A binder for this site on a TonB family protein from Hymenobacter has to cover two kinds of chemistry at once. Greasy side chains from a helix and nearby strands lie beside lysines, arginine and glutamines, so the binder must bury the first group while leaving the second with partners or access to water. Every structure and binding effect described here is a computational prediction, with no laboratory measurement behind it.

Target sequence: MKHCSGCRYPVYKDGGVEGMLWAIGKNVRFPEHLQKDGKVFVQFTINEQGQVRNAVVKQGFRPDADSAAVRAVRLLGEFTPALDAQGRPIAVRQTVPVTFSLQ

Starting binder, a minibinder of 93 residues: DIEIRVTKVENGDKKFLRFEVYIGPKDPDDPQYVYVSIPDIDDDFSEAEIETLLEVLIFLVREEVKKNGLIEDFDWEEIKERLKEKVEEVLKQ

Here is the predicted structure of the unmutated complex.
Amino acid sequence: MKHCSGCRYPVYKDGGVEGMLWAIGKNVRFPEHLQKDGKVFVQFTINEQGQVRNAVVKQGFRPDADSAAVRAVRLLGEFTPALDAQGRPIAVRQTVPVTFSLQ
Amino acid sequence: DIEIRVTKVENGDKKFLRFEVYIGPKDPDDPQYVYVSIPDIDDDFSEAEIETLLEVLIFLVREEVKKNGLIEDFDWEEIKERLKEKVEEVLKQ
Repeated sequence: MKHCSGCRYPVYKDGGVEGMLWAIGKNVRFPEHLQKDGKVFVQFTINEQGQVRNAVVKQGFRPDADSAAVRAVRLLGEFTPALDAQGRPIAVRQTVPVTFSLQ
Repeated sequence: DIEIRVTKVENGDKKFLRFEVYIGPKDPDDPQYVYVSIPDIDDDFSEAEIETLLEVLIFLVREEVKKNGLIEDFDWEEIKERLKEKVEEVLKQ
């Protein structure tokens, strides 16, 4: 387990977690013939510059939704980077769900 | 009412954190539960990852509350703190 006492957490610059999830929703292209709700969990890195890197599927739903989810995460804008105890930027791993809903 | 459980689940060599959120009945005459879980999260977390995960979970629970027509009068900061305590407890095992 990694411990980072005194660190600053990364924050999505355009509205924090809510803004991030809304941006993902706007970026995602729903696959054709979606017949049920599902979620894809995408794991990625926020680098020392606040940029999204290395997005991969952690838990999939279906292949076309998985691909759409990863691409939607890759299109995210910048985060404030995480900081260590000395205030230096550090890369950190994140995991977020991408929801596919029929409405 | 919201009931929150965080447990460590093992399947072979893989370890997962399981988050279970139960939201009480929408109607006293029609008891239903809304269930949310997040599987397949390894135990190699920084405090930054935990904080973001908790913020995401809170947002998702709030969206499920809205989707199911439940009243949003929960103390979300208290719920987040309860989640954080449960995660820390599980990770100390």

At the start, the binder's first helix lies against target Y9, V17, E18, L21 and the strand stretch from V92 to P97. Its third strand and the following loop meet target F41, K58, Q59 and R93. Replacements are always in the binder, and each variant is compared with the parent, meaning the best design up to that point.

E49K reverses the charge of a glutamate in the first helix that rests against target R93 and forms a salt bridge with it. The replacement is predicted to destabilize the complex. The model no longer places the binder with confidence, probably because an attractive pair has become two positive charges facing each other. The parent keeps E49.

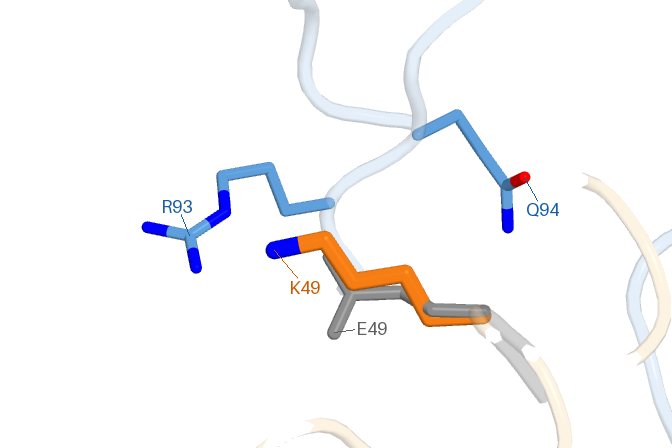
E49K laid onto the parent's pose near target R93 and Q94, with the old side chain gray, the new one orange and target residues blue. In every panel, a dashed line is a polar contact in that particular model; the text counts only contacts that most of the models share.

V56P changes a valine in the same helix that nestles among target V17, L21 and P97. This variant is less likely to bind, by the model, and has no reliable pose. Proline lacks the backbone NH that a helix needs, so it may distort the segment that covers this hydrophobic patch. Valine stays.

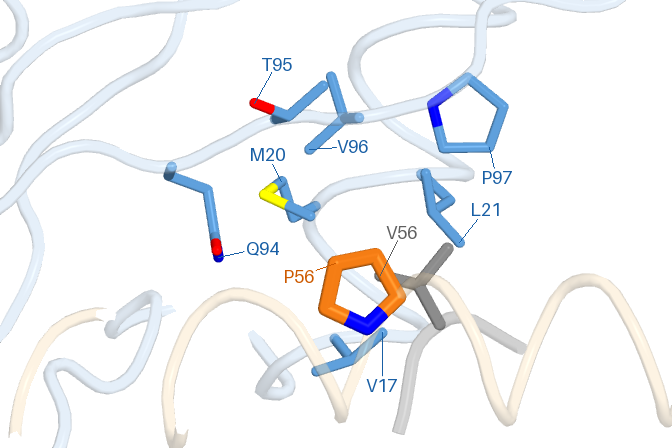
V56P with target V17, M20, L21 and Q94 to P97.

D44G removes the side chain of a loop aspartate that has a backbone hydrogen bond to target R93. Binding is predicted to diminish, and the binder's position becomes uncertain. Glycine can still make backbone bonds, so the cost may come from a floppier loop or from losing negative charge near the arginine. D44 is retained.

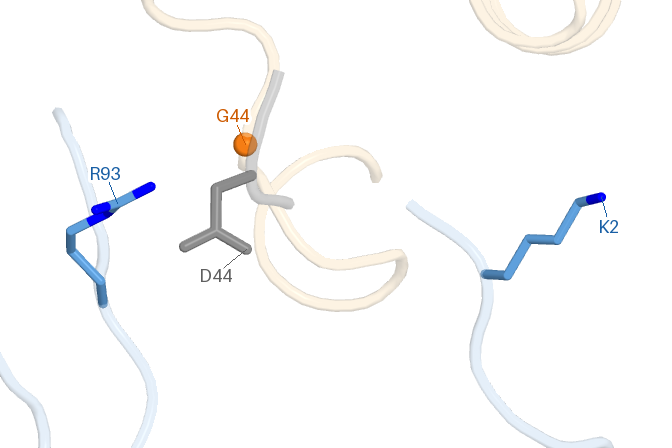
D44G beside target K2 and R93.

F45D puts an acid at the next loop position, where the phenylalanine has no steady contact with the target. Predicted binding is essentially unchanged. D45 forms a salt bridge with target R93 and binder L60 picks up target F41, but the backbone bond from binder D44 to R93 disappears. The gains and the loss appear to cancel, and the parent stands.

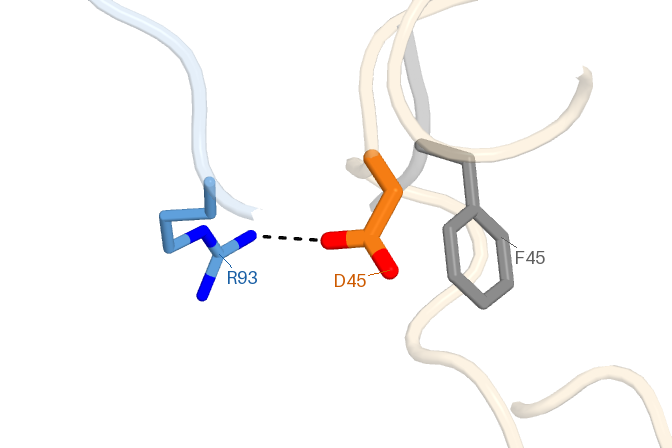
F45D next to target R93.

E51F replaces a helix glutamate that leans on target Y9. The variant is predicted to bind better and becomes the parent. One might expect ring stacking, yet F51 makes no steady target contact in this model. The binder shifts instead: its P39 reaches target K58, F45 reaches R93 and E49 reaches V92, while the A48 contact with Y9, the T52 hydrogen bond to Q94 and the E55 contact with V17 are lost. Any benefit seems to come indirectly, through the new seating.

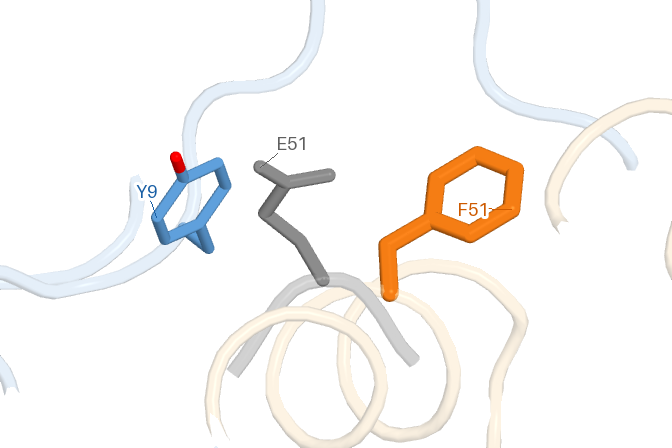
E51F beside target Y9.

L17I+P39V+F45I alters three positions. Binder L17, in the second strand, has no steady target contact; P39, in the third, touches target F41, K58 and Q59; and F45 now lies against target Q43 and R93. The combination is predicted to bind worse and is dropped. I17 stays out of contact, V39 keeps only F41, and I45 just grazes K2 and R93. The pose moves, giving binder V56 contacts with L21 and P97 but costing E49 its hold on V92 and the R93 backbone. Looser packing around R93 could be responsible, although no single replacement can be blamed.

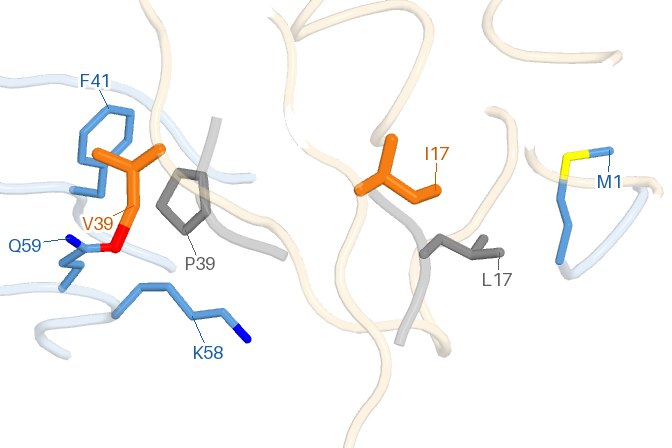
P39V and L17I with target M1, F41, K58 and Q59.

E49V puts a small hydrophobic side chain in place of the glutamate, which in this parent packs against target V92 and R93, bonds to the R93 backbone and pairs with its charge. By the model, this variant is far less likely to bind, and no dependable pose emerges. Valine brings no positive charge, so repulsion is probably not the whole explanation for E49K. Both results suggest that the carboxylate itself matters, and it stays.

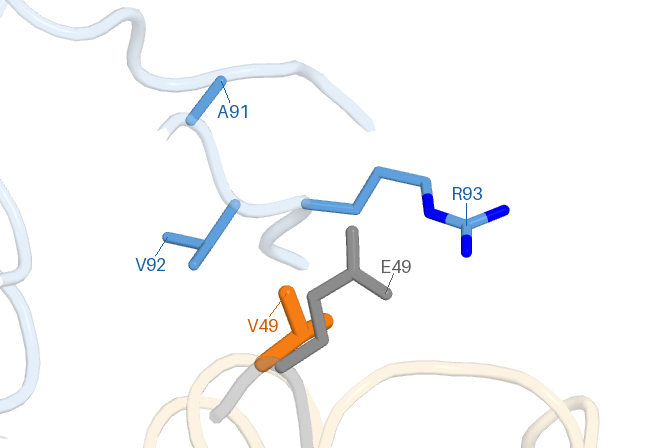
E49V laid onto the parent's pose near target A91, V92 and R93.

P39L+F59A+L91A changes the proline that contacts target F41, K58 and Q59, a first-helix phenylalanine that covers target V17, E18 and L21, and a second-helix leucine that only brushes target M1. The set is predicted to destabilize the complex severely, leaving no trustworthy placement, and is discarded. Taking a large ring off the target's helix is a plausible cause, but the other two replacements may contribute.

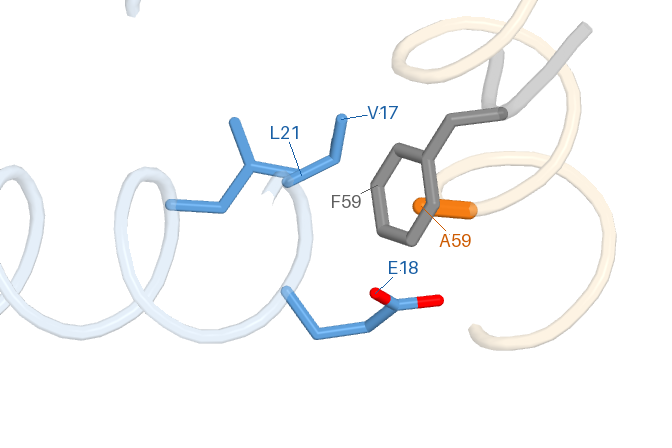
F59A opposite target V17, E18 and L21.

L91M alters only that leucine at the fringe of target M1. It is predicted to bind about as well as the parent, which is kept. M91 has no steady target contact, and binder L53 gains one with target Q94. This peripheral position seems to tolerate swapping one hydrophobic side chain for another.

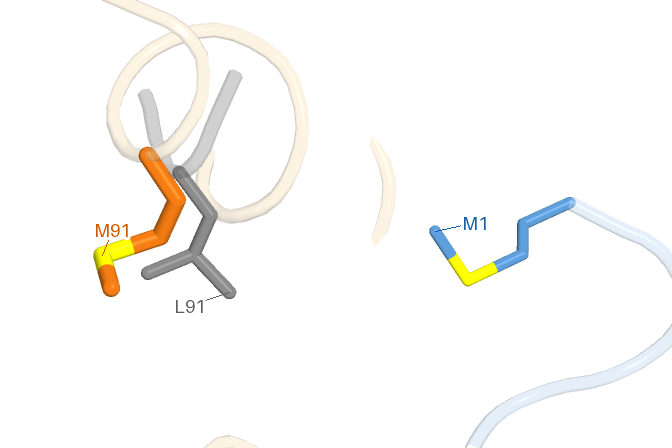
L91M near target M1.

D40E lengthens an acid in the third strand by one methylene; the aspartate makes only glancing contact with target K58. The replacement is predicted to boost binding greatly and is carried forward. E40 still hardly reaches K58, so its own contacts do not explain the gain. The new interactions are on the binder's second strand, where K14 packs against target Q59 and bonds to the G60 backbone, and K15 makes a backbone bond to Q59. Binder L53 loses target T95. Glutamate suits a strand better than aspartate does, which might help settle the sheet against the target.

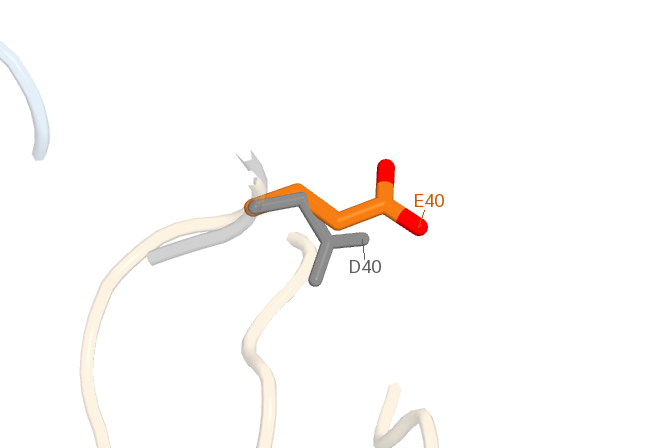
D40E, with no target residue close enough to be drawn.

E49Y+T52M+K84R replaces the glutamate paired with target R93, a helix threonine that touches target P10 and Q94, and a second-helix lysine that skims target H3. The variant is predicted to bind much worse, and the model cannot settle on a pose. Losing the acid at 49 would fit the earlier single replacements, so little can be concluded about M52 or R84. None of the three is kept.

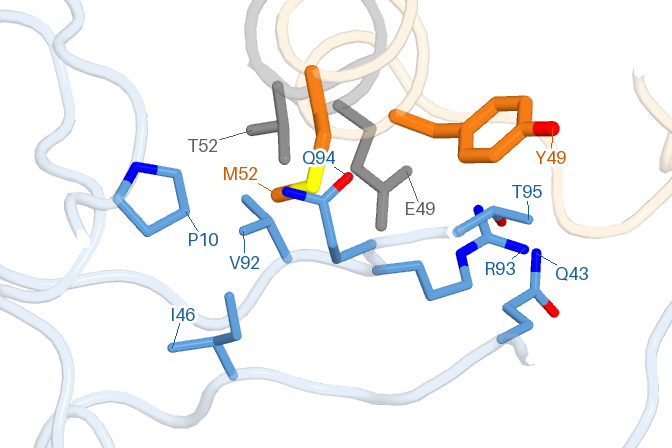
T52M and E49Y laid onto the parent's pose, with target P10, Q43, I46 and V92 to T95.

K14M removes the charge from the lysine that lies on target Q59 and bonds to the G60 backbone. Predicted binding diminishes sharply. M14 has no steady target contact, and its binder neighbors let go too: K15 loses Q59, and F16 loses F41 and Q59, although L53 regains T95. Methionine has similar reach but no amino group to donate a hydrogen bond, which may be what holds this strand in place in the parent. K14 remains.

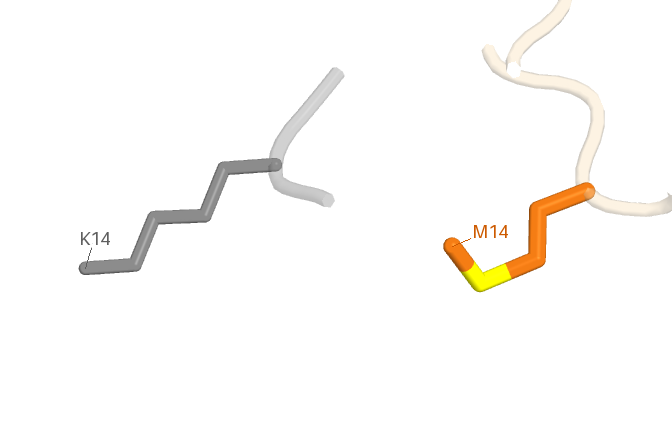
K14M with the old binder laid onto the new pose and no target residue near enough to show.

F16R exchanges the second-strand ring that rests on target F41 and Q59 for a long, charged side chain. The model rates this variant far less likely to bind, so it too is set aside. R16 finds no steady partner on the target, binder K14 and K15 lose their links to Q59 and G60, and L53 again picks up T95. Arginine is probably a poor substitute for aromatic packing so close to target K58, and the strand's contacts appear to depend on one another.

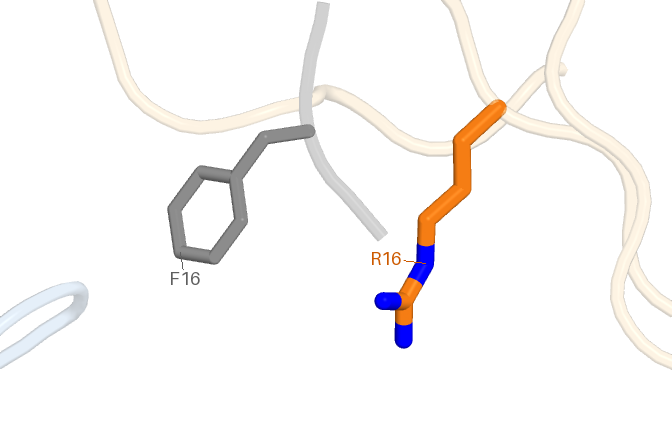
F16R with the old binder laid onto the new pose, where no target residue lies close enough to draw.

D44E+F45W+E49R changes three binder residues that surround target R93. D44 now has both a backbone bond and a salt bridge to it, F45 packs against it, and E49 retains its salt bridge, its backbone bond and its contact with V92. A large destabilization of the complex is predicted, with no credible pose, and the parent is unchanged. An arginine facing R93 is the obvious suspect, though the longer acid and bulkier ring could also disturb the loop.

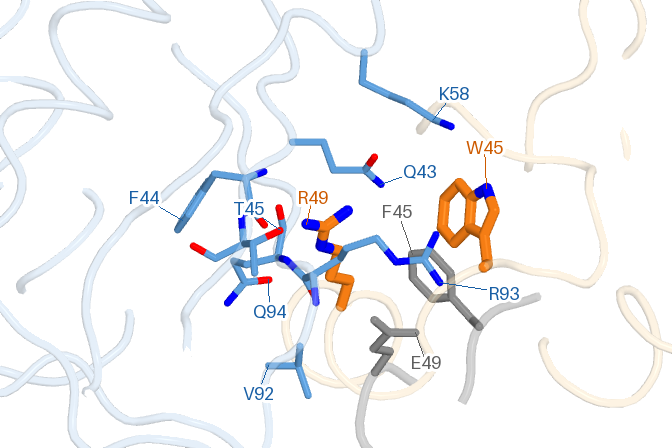
E49R and F45W laid onto the parent's pose among target Q43, F44, T45, K58 and V92 to Q94.

N11K+P39V+T52L changes a first-strand asparagine with no steady target contact, the proline on target F41, K58 and Q59, and the threonine on target P10 and Q94. Together they are predicted to stabilize the complex, and all three enter the parent. K11 stays off the interface and V39 touches only F41, while L52 spreads across Y9, P10 and V92 and makes a backbone bond to Q94.

Elsewhere, binder I38 and E40 form backbone bonds to target Q59 and F45 gains Q43, as K14 and K15 give up their links to Q59 and G60. Leucine may fill its hydrophobic niche better, and removing proline may let the third strand pair with the target. The credit cannot be divided, however, and P39V also appeared in a combination predicted to bind worse.

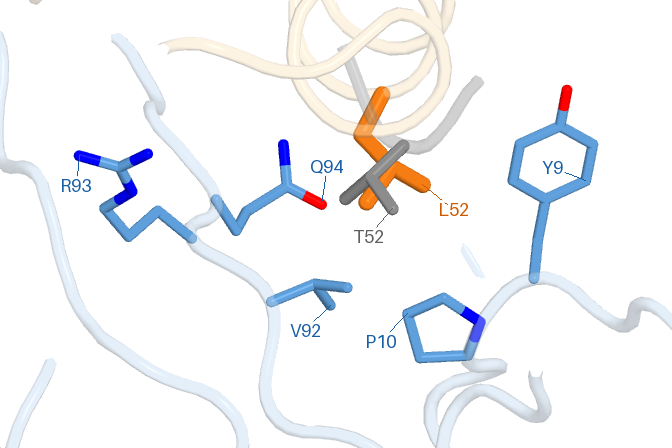
T52L with target Y9, P10, V92, R93 and Q94.

L53A trims a helix leucine that packs against target T95. The variant is predicted to bind much worse and is not kept. A53 only grazes Q94. Binder L52 gains Q94 and E88 gains M1, but I38 and E40 lose their backbone bonds to Q59, and D42 loses a salt bridge with R93. Such distant effects suggest that the leucine's bulk helps position the binder's helix and strand together.

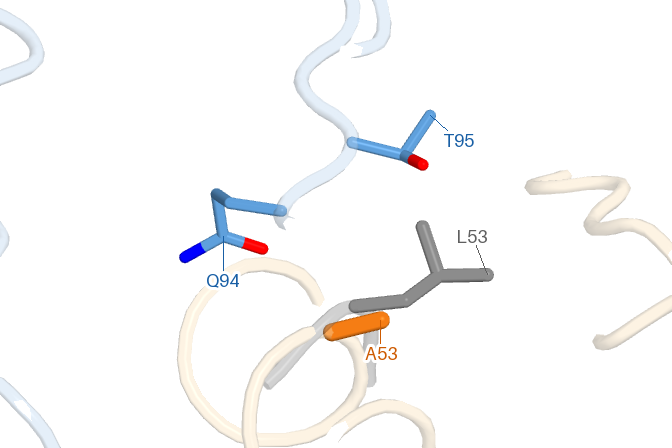
L53A near target Q94 and T95.

S37D+L60E+K67R replaces a third-strand serine at the edge of target F41, a helix leucine on target L21 and P97, and a helix lysine with no steady target contact. This is predicted to diminish binding greatly, so the parent stays. D37 and E60 both form salt bridges with target K39, E60 also bonds to T99, and R67 remains out of contact. The pose shifts, and binder D44 loses both of its links to R93. The new ion pairs probably fail to repay the lost hydrophobic cover and the disturbed loop, though the replacements are not tested separately.

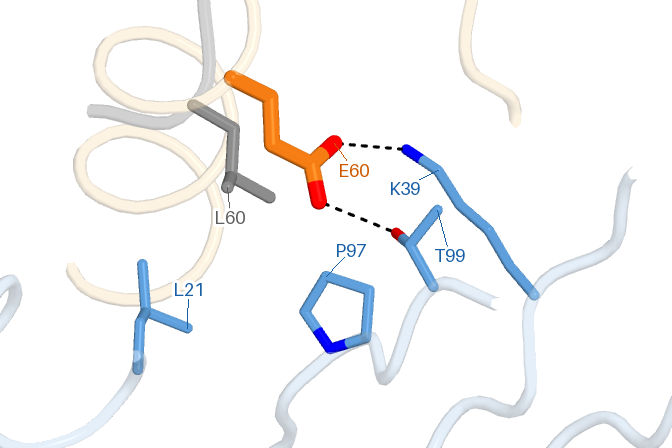
L60E with target L21, K39, P97 and T99.

R62K+K67R+E88M swaps two basic residues in the first helix, neither in steady contact with the target, and replaces a second-helix glutamate that brushes target M1 and K2. The variant is far less likely to bind, by the model. K62 and R67 remain off the interface, and M88 packs against M1. Polar contacts appear from binder E40 to target K58, D42 to Q43 and E47 to H3, while E55, V56 and L57 lose V17, V96 and P97, respectively. Weaker helix packing may account for the result, but the contacts do not reveal which replacement causes it.

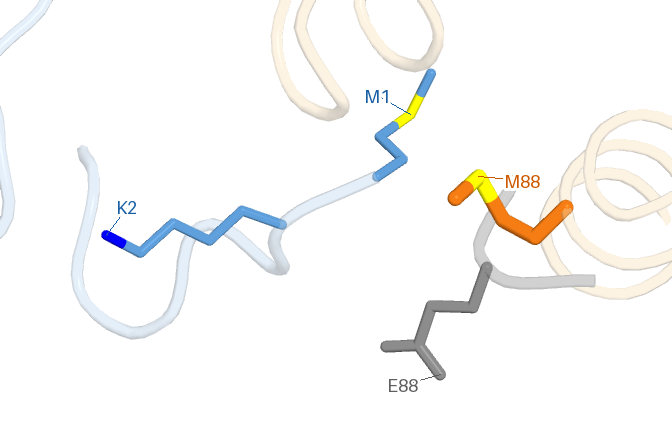
E88M beside target M1 and K2.

The best design overall is therefore the parent carrying N11K+P39V+D40E+E51F+T52L. It is predicted to bind far better than the starting binder, and its interface is modelled with confidence.

Final sequence: DIEIRVTKVEKGDKKFLRFEVYIGPKDPDDPQYVYVSIVEIDDDFSEAEIFLLLEVLIFLVREEVKKNGLIEDFDWEEIKERLKEKVEEVLKQ

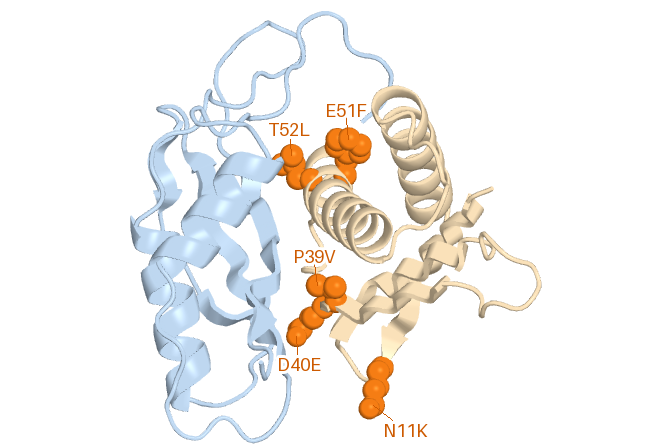
The whole final complex, with the target pale blue, the binder pale orange and side chains that differ from the start shown as orange spheres.

For this target, the predictions favor an intact helix with a broad hydrophobic face. Binder F51 and L52 end up on target Y9, with L52 also covering P10 and V92. L53 needs its bulk at T95, and V56, L57, F59 and L60 together cover V17, L21, V96 and P97. Next to that face, the predictions favor acids around target R93, above all binder E49, supported by D42 and D44, with F45 packed alongside.

At target F41, K58 and Q59, the model prefers a well-seated binder strand. In the final design, V39 lies on F41, while I38 and E40 bond through their backbones to Q59. Glutamate is favored over aspartate at 40, and K14 and F16 matter in the earlier arrangement, where the second strand holds Q59.

The changes to avoid, by these predictions, are removing or reversing the charge at 49, proline at 56, glycine at 44 and alanine at 53. Be wary also of trading hydrophobic packing for extra salt bridges, since the variants here that do so are predicted to bind much worse.